Researcher: The target is the Activator of Hsp90 ATPase homolog 1-like protein from Sphingobacterium, possibly one domain of it: MVLMERKIGLTKTAGWQFGVRKTVNAPLEYIWNDMFSENGLAKWNEGVDTDFSTFKAYSHVRTKWKLNNWKNKATLQIRLVQGQAPGKTTIAVHIDQLLDENQRREAKEYWSVIITHIANNYR

The starting design is an 89-residue minibinder: MKKLKLKIKSFGVRVTPERLDPDEYDLIIYDPETDDDPNIVNIPRLGEGEYELRSDDDDFATVVEGNKLRVYYKDKLIVEAEIEEVEEE

Where does it sit?

Modeller: It lies across the target's strands and neighbouring loops, a surface rich in positive charge. Binder Glu18 and Asp26 form salt bridges with target Arg79, and binder Asp21 and Glu24 with target Lys56 and Arg62, respectively. The binder loop around Asp37 hydrogen bonds to target Arg21 and Thr23, while the loop carrying Glu50 to Asp58 reaches target Lys12, Asp96, Arg104 and Lys108. Every structure and binding effect we discuss is computed, not measured.

Researcher: What does R54V do in that second binder loop?

Modeller: It is expected to reduce affinity. Binder Arg54 rests against target Ala14 and His94 and forms a salt bridge with Asp96. Valine, short and uncharged, touches target Gln17 instead, which suggests that arginine's reach or charge is useful here. The starting design remains the current lead.

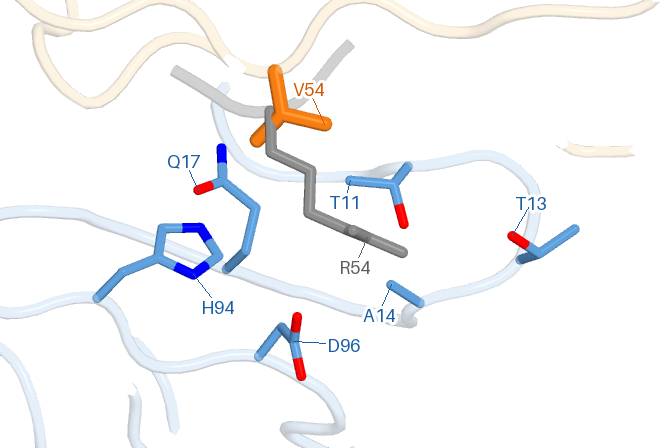
R54V is shown near target Ala14, Gln17, His94 and Asp96, with the old side chain gray, the new one orange and target residues blue. Only one of the repeated predictions is pictured each time, with dashes for its possible hydrogen bonds; the text goes by what most predictions agree on, which may be fewer bonds.

Researcher: How about the loop mutations E33K and D37E together?

Modeller: That mutant is less likely to bind, by the model, and is set aside. Binder position 33 has no lasting target contact with either residue. Glu37 gains a salt bridge to target Arg21 but loses Asp37's backbone-mediated hydrogen bonds with Arg21 and Thr23, and binder Asp36 loses its backbone bond to Thr23. The longer side chain may disturb a close fit, though E33K could also contribute.

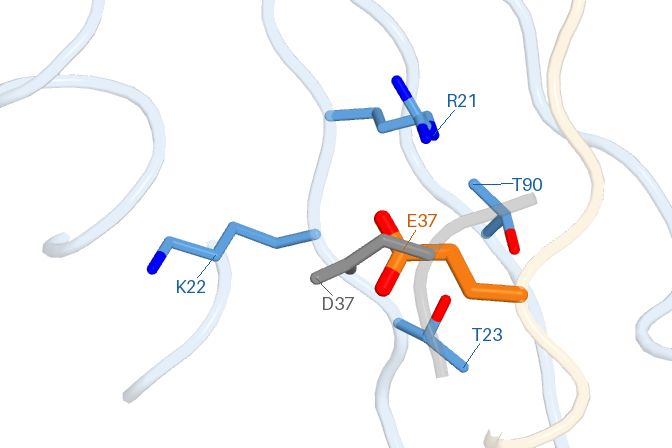
D37E is shown with target Arg21, Lys22, Thr23 and Thr90.

Researcher: And L20M, on the binder's second strand, with the loop mutation D58R?

Modeller: The pair is expected to reduce affinity, so neither is kept. Met20 retains leucine's contact with target His60 and adds Arg79, but the backbone hydrogen bond to target Lys56 goes. Binder Asp58 touched target Ile8 and paired with Arg104 and Lys108, whereas Arg58 only grazes target Arg21. Reversing the charge beside basic residues is a plausible cause, but the two effects cannot be separated.

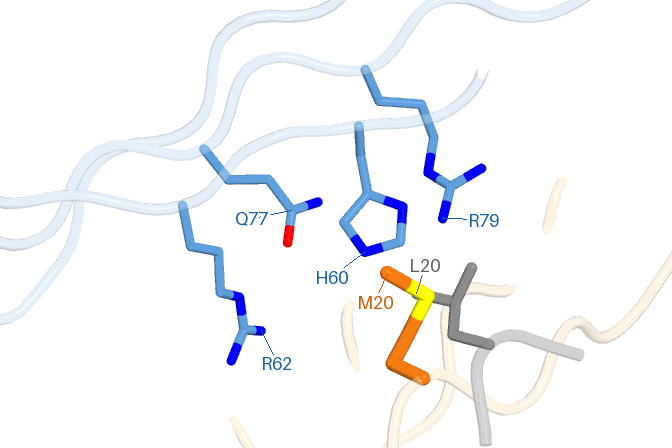
L20M appears beside target His60, Arg62, Gln77 and Arg79.

Researcher: What happens with a polar residue at binder position 54, R54Q?

Modeller: By the model, it is less likely to bind than the current lead. Glutamine touches target Thr11 and gives up Ala14, His94 and the Asp96 salt bridge. Like valine it is neutral and shorter than arginine, so polarity alone seems insufficient. Arg54 stays.

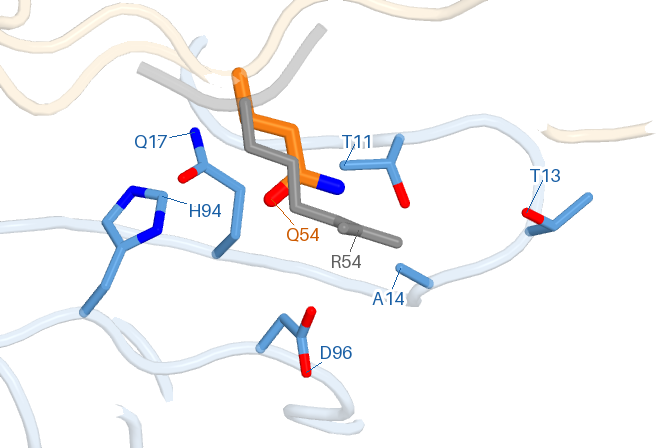
R54Q is shown with target Thr11, Ala14, His94 and Asp96.

Researcher: What about N42H, on the binder's fourth strand?

Modeller: This mutation is expected to enhance affinity, and the mutant becomes the current lead. Asn42 had no persistent partner, but the larger histidine ring lies against target His94, probably filling unused space. Binder Arg54 gains a hydrogen bond to target Thr13, and the backbone of binder Ser55 gains one to target Gln17, although binder Leu20 loses its bond to target Lys56.

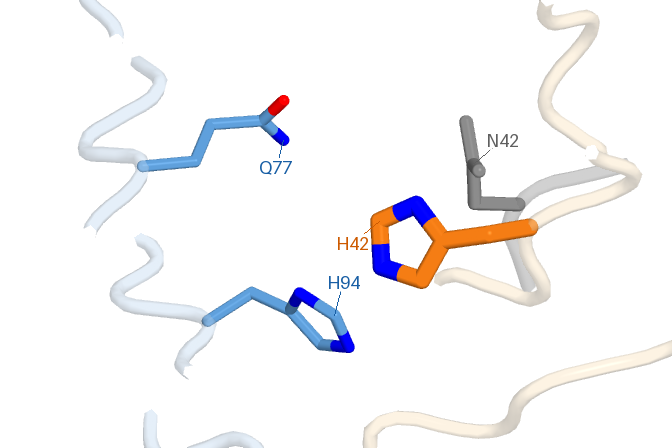
N42H is shown beside target Gln77 and His94.

Researcher: With His42 in place, how does D58E fare?

Modeller: It is far less likely to bind, by the model, and is dropped. Glu58 still touches target Ile8, but the salt bridges to the target's helical Arg104 and Lys108 disappear. The binder also shifts, trading contacts elsewhere. Since the charge is unchanged, aspartate's shorter length probably matters for placing the carboxylate.

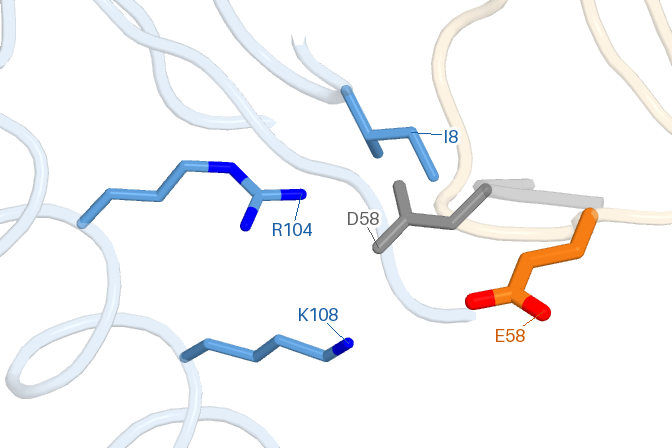
D58E appears with target Ile8, Arg104 and Lys108.

Researcher: And D26W, on the binder's third strand?

Modeller: Tryptophan there is expected to reduce affinity sharply. It lies against target Arg79, as Asp26 did, but cannot form the salt bridge. A large aromatic surface apparently does not replace a negative charge beside this arginine, and the current lead keeps Asp26.

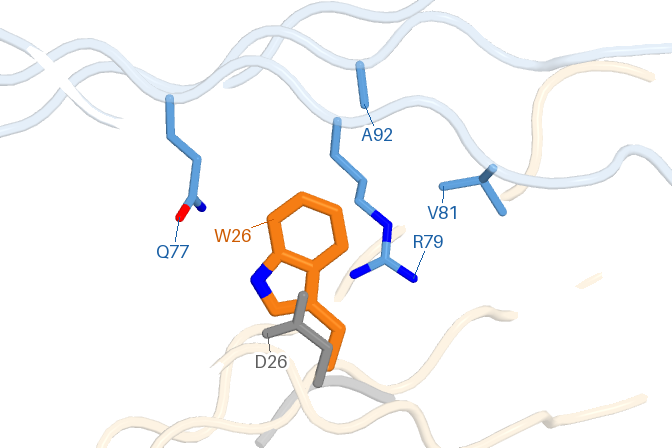
D26W is shown with target Gln77, Arg79, Val81 and Ala92.

Researcher: What does R19P do on the second strand?

Modeller: The mutant is much less likely to bind, by the model, and is not kept. Binder Arg19 had no stable target contact, and proline only brushes target Arg79. Further away, binder His42, Glu52 and Arg54 lose contacts with target His94, Lys12 and Thr13, respectively. Proline restricts the backbone and lacks an amide hydrogen, so it may distort the strand and what that strand supports.

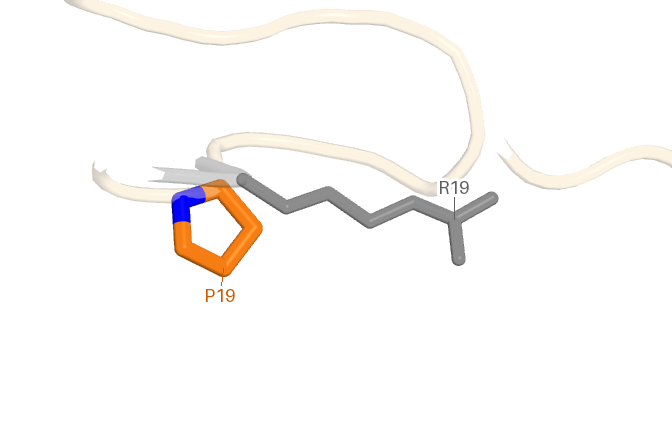
A close-up shows R19P, with no target residue near enough to draw.

Researcher: How about F60Y, on the fifth strand?

Modeller: By the model, this one is more likely to bind, so Tyr60 joins His42 in the current lead. Neither aromatic residue holds a contact with the target, but nearby binder Asp56 gains a backbone-to-backbone hydrogen bond with target Gly19. The added hydroxyl might help position that loop indirectly, though the contacts do not show how.

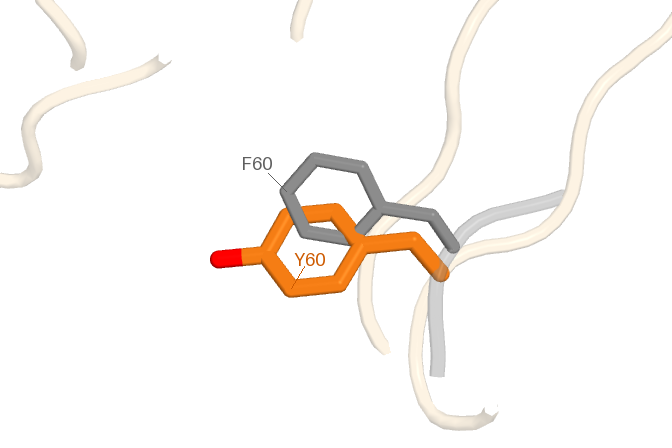
F60Y is shown with no target residue within drawing distance.

Researcher: And D59E, in the loop next door?

Modeller: It is expected to reduce affinity greatly, and Asp59 stays. Neither acid engages the target steadily, so direct contacts do not explain this. Elsewhere, binder Asp36 loses its links to target Thr23 and Lys88, and binder Asp21 its salt bridge to target Arg62, hinting at an indirect effect on the fit.

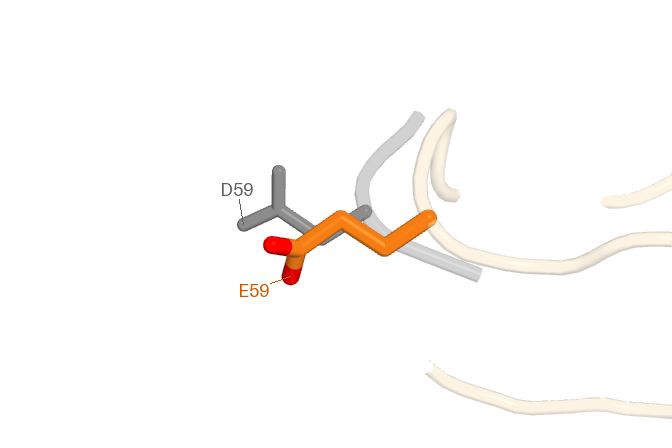
A close-up shows D59E, with no target residue close enough to include.

Researcher: What about D56S in the same loop?

Modeller: Serine makes the design far less likely to bind, by the model. It stays against target Gly19 but loses Asp56's backbone hydrogen bond to that residue and its hydrogen bond to target His94. Binder His42 also loses a hydrogen bond to His94. The carboxylate may organise this small polar network, and it is retained.

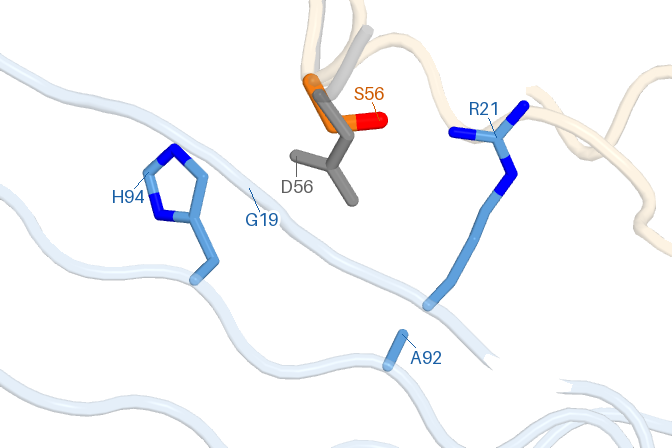
D56S appears with target Gly19, Arg21, Ala92 and His94.

Researcher: How do E18S on the second strand and E52S in the loop fare together?

Modeller: They are expected to reduce affinity severely, and both are discarded. In the current lead, Glu18 pairs with target Arg79, while Glu52 lies along target Thr11 and Lys12 and hydrogen bonds to the Lys12 backbone. The mutant cannot be placed reliably on the target, so its contacts are unknown. Removing acids from opposite a basic surface is a plausible cause, but neither mutation can be singled out.

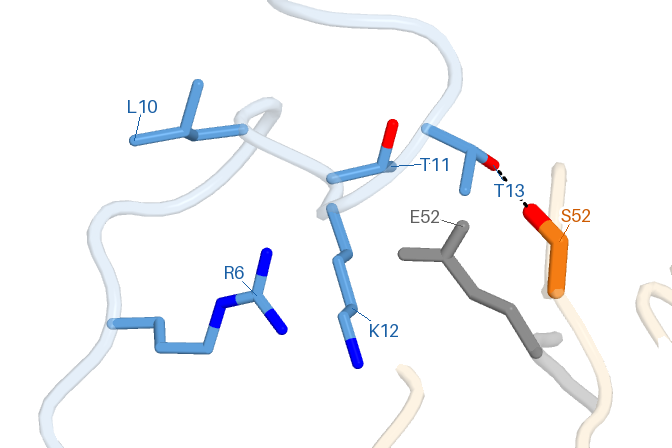
E52S is shown with target Arg6, Thr11, Lys12 and Thr13.

Researcher: What does L20H do?

Modeller: By the model, the mutant is much less likely to bind. Binder Leu20 nestles against target His60 and Arg79, and histidine exchanges that for a hydrogen bond to Arg79. Binder Asp21 and Glu24 both lose their salt bridges to target Arg62. Leucine stays, and its nonpolar fit may be what seats those neighbouring acids.

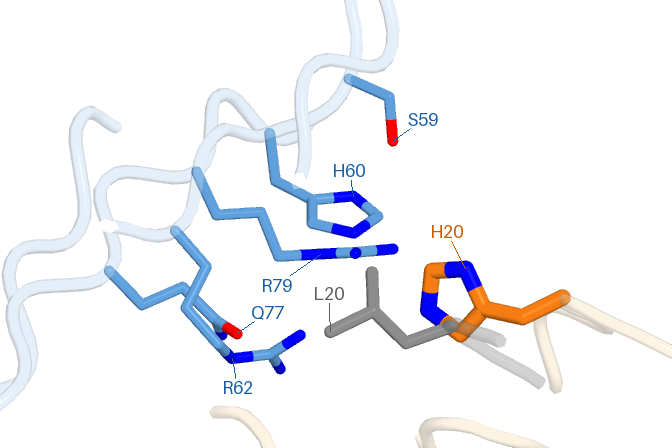
L20H appears beside target His60, Arg62, Gln77 and Arg79.

Researcher: And P17F on the second strand with V63E on the fifth?

Modeller: Together they are expected to enhance affinity, and both enter the current lead. Neither position has a lasting target contact before or after. However, binder Asp21 gains a salt bridge to target Lys56 and a hydrogen bond to His60, and the backbone of binder Tyr51 bonds to target Lys12. Removing proline may regularise the strand, and an extra acid may suit the basic site, but neither idea is tested alone.

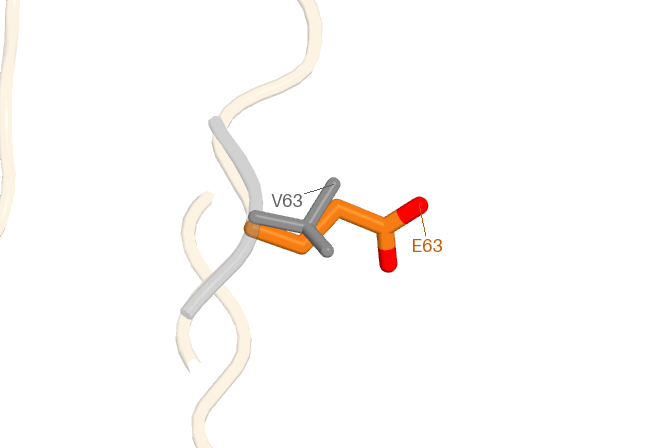
V63E is shown with no target residue near enough to appear.

Researcher: What about I40T on the fourth strand with the loop mutation Y51D?

Modeller: That combination is far less likely to bind, by the model, and is left behind. Binder Ile40 lightly touches target Arg79, Val81 and Ala92, while threonine grazes only Val81. Asp51 loses Tyr51's backbone hydrogen bond to target Lys12, and binder Leu46 parts from target Thr13. Both replacements are smaller and more polar, so either might loosen the packing behind the interface.

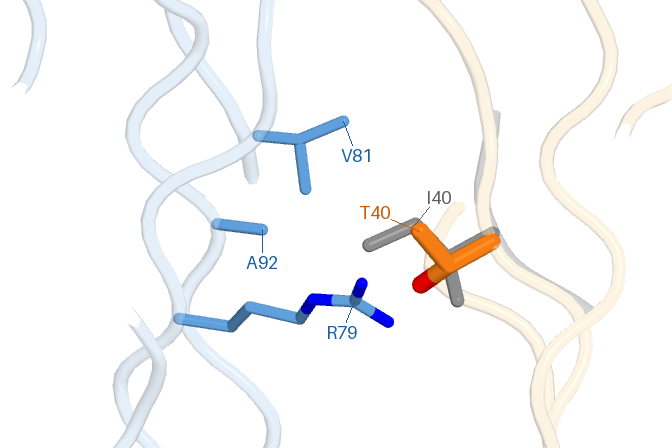
I40T is shown with target Arg79, Val81 and Ala92.

Researcher: How does H42T compare with the current lead?

Modeller: It is expected to reduce affinity, so His42 stays. Threonine loses both the packing and the hydrogen bond with target His94, and hydrogen bonds from binder Tyr51, Arg54 and Ser55 to the target go too. Neither asparagine nor threonine holds a contact here, suggesting that histidine's ring supplies the necessary reach.

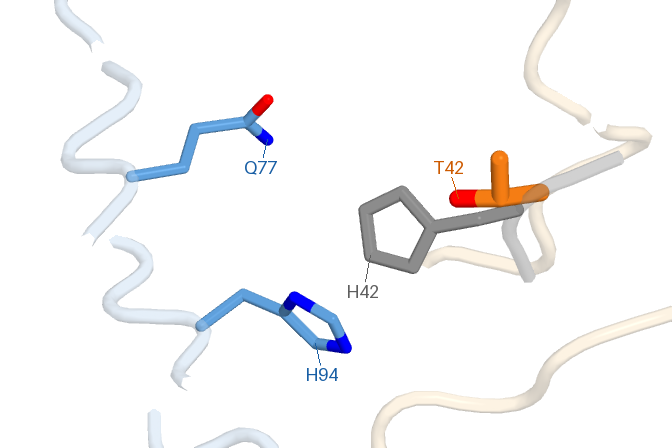
H42T appears beside target Gln77 and His94.

Researcher: And D26L with E52K?

Modeller: By the model, this mutant is much less likely to bind, and it is not adopted. Leu26 touches target Arg79 without the salt bridge, as tryptophan did. Binder Glu52 paired with target Arg6 and held Thr11 and Lys12, whereas lysine only skims Lys12. Both mutations remove an acid facing a basic residue, and their shares of the loss are unknown.

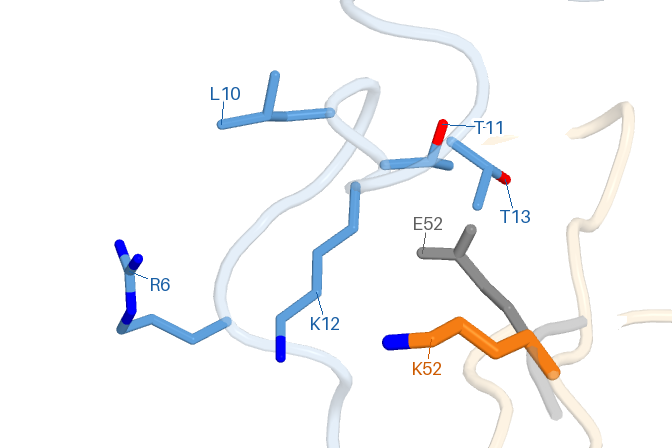
E52K is shown with target Arg6, Thr11, Lys12 and Thr13.

Researcher: Which design comes out best overall?

Modeller: The one carrying P17F, N42H, F60Y and V63E. By the model, it is far more likely to bind than the starting design, and its interface is predicted with confidence.

Its sequence is: MKKLKLKIKSFGVRVTFERLDPDEYDLIIYDPETDDDPNIVHIPRLGEGEYELRSDDDDYATEVEGNKLRVYYKDKLIVEAEIEEVEEE

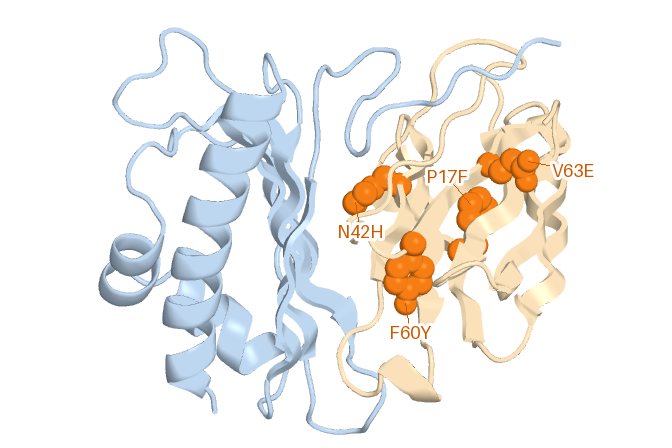
The final complex has the target in pale blue and the binder in pale orange, with side chains that differ from the start as orange spheres.

Researcher: So what does this target want from a binder?

Modeller: The predictions favor precisely placed acids facing its basic residues. Binder Glu18 and Asp26 meet target Arg79, binder Asp21 and Glu24 meet target Arg62, binder Glu52 meets target Arg6, and binder Asp58 meets target Arg104 and Lys108. They also favor close-fitting loops, with binder Asp36 to Pro38 hydrogen bonded along target Arg21 and Thr23, and binder Asp56 to target Gly19 and His94.

Among these, the preferred binder has nonpolar leucine at 20, histidine at 42 against target His94, and the long, charged arginine at 54. Away from direct contact, Tyr60 and the Phe17 and Glu63 pair are favored too.

The predictions argue against removing or reversing the interface acids, putting proline at binder position 19, or making positions 40 and 51 smaller and more polar together. Even exchanging aspartate for glutamate calls for caution, since at binder position 58 or 59 that single extra methylene is expected to reduce affinity greatly.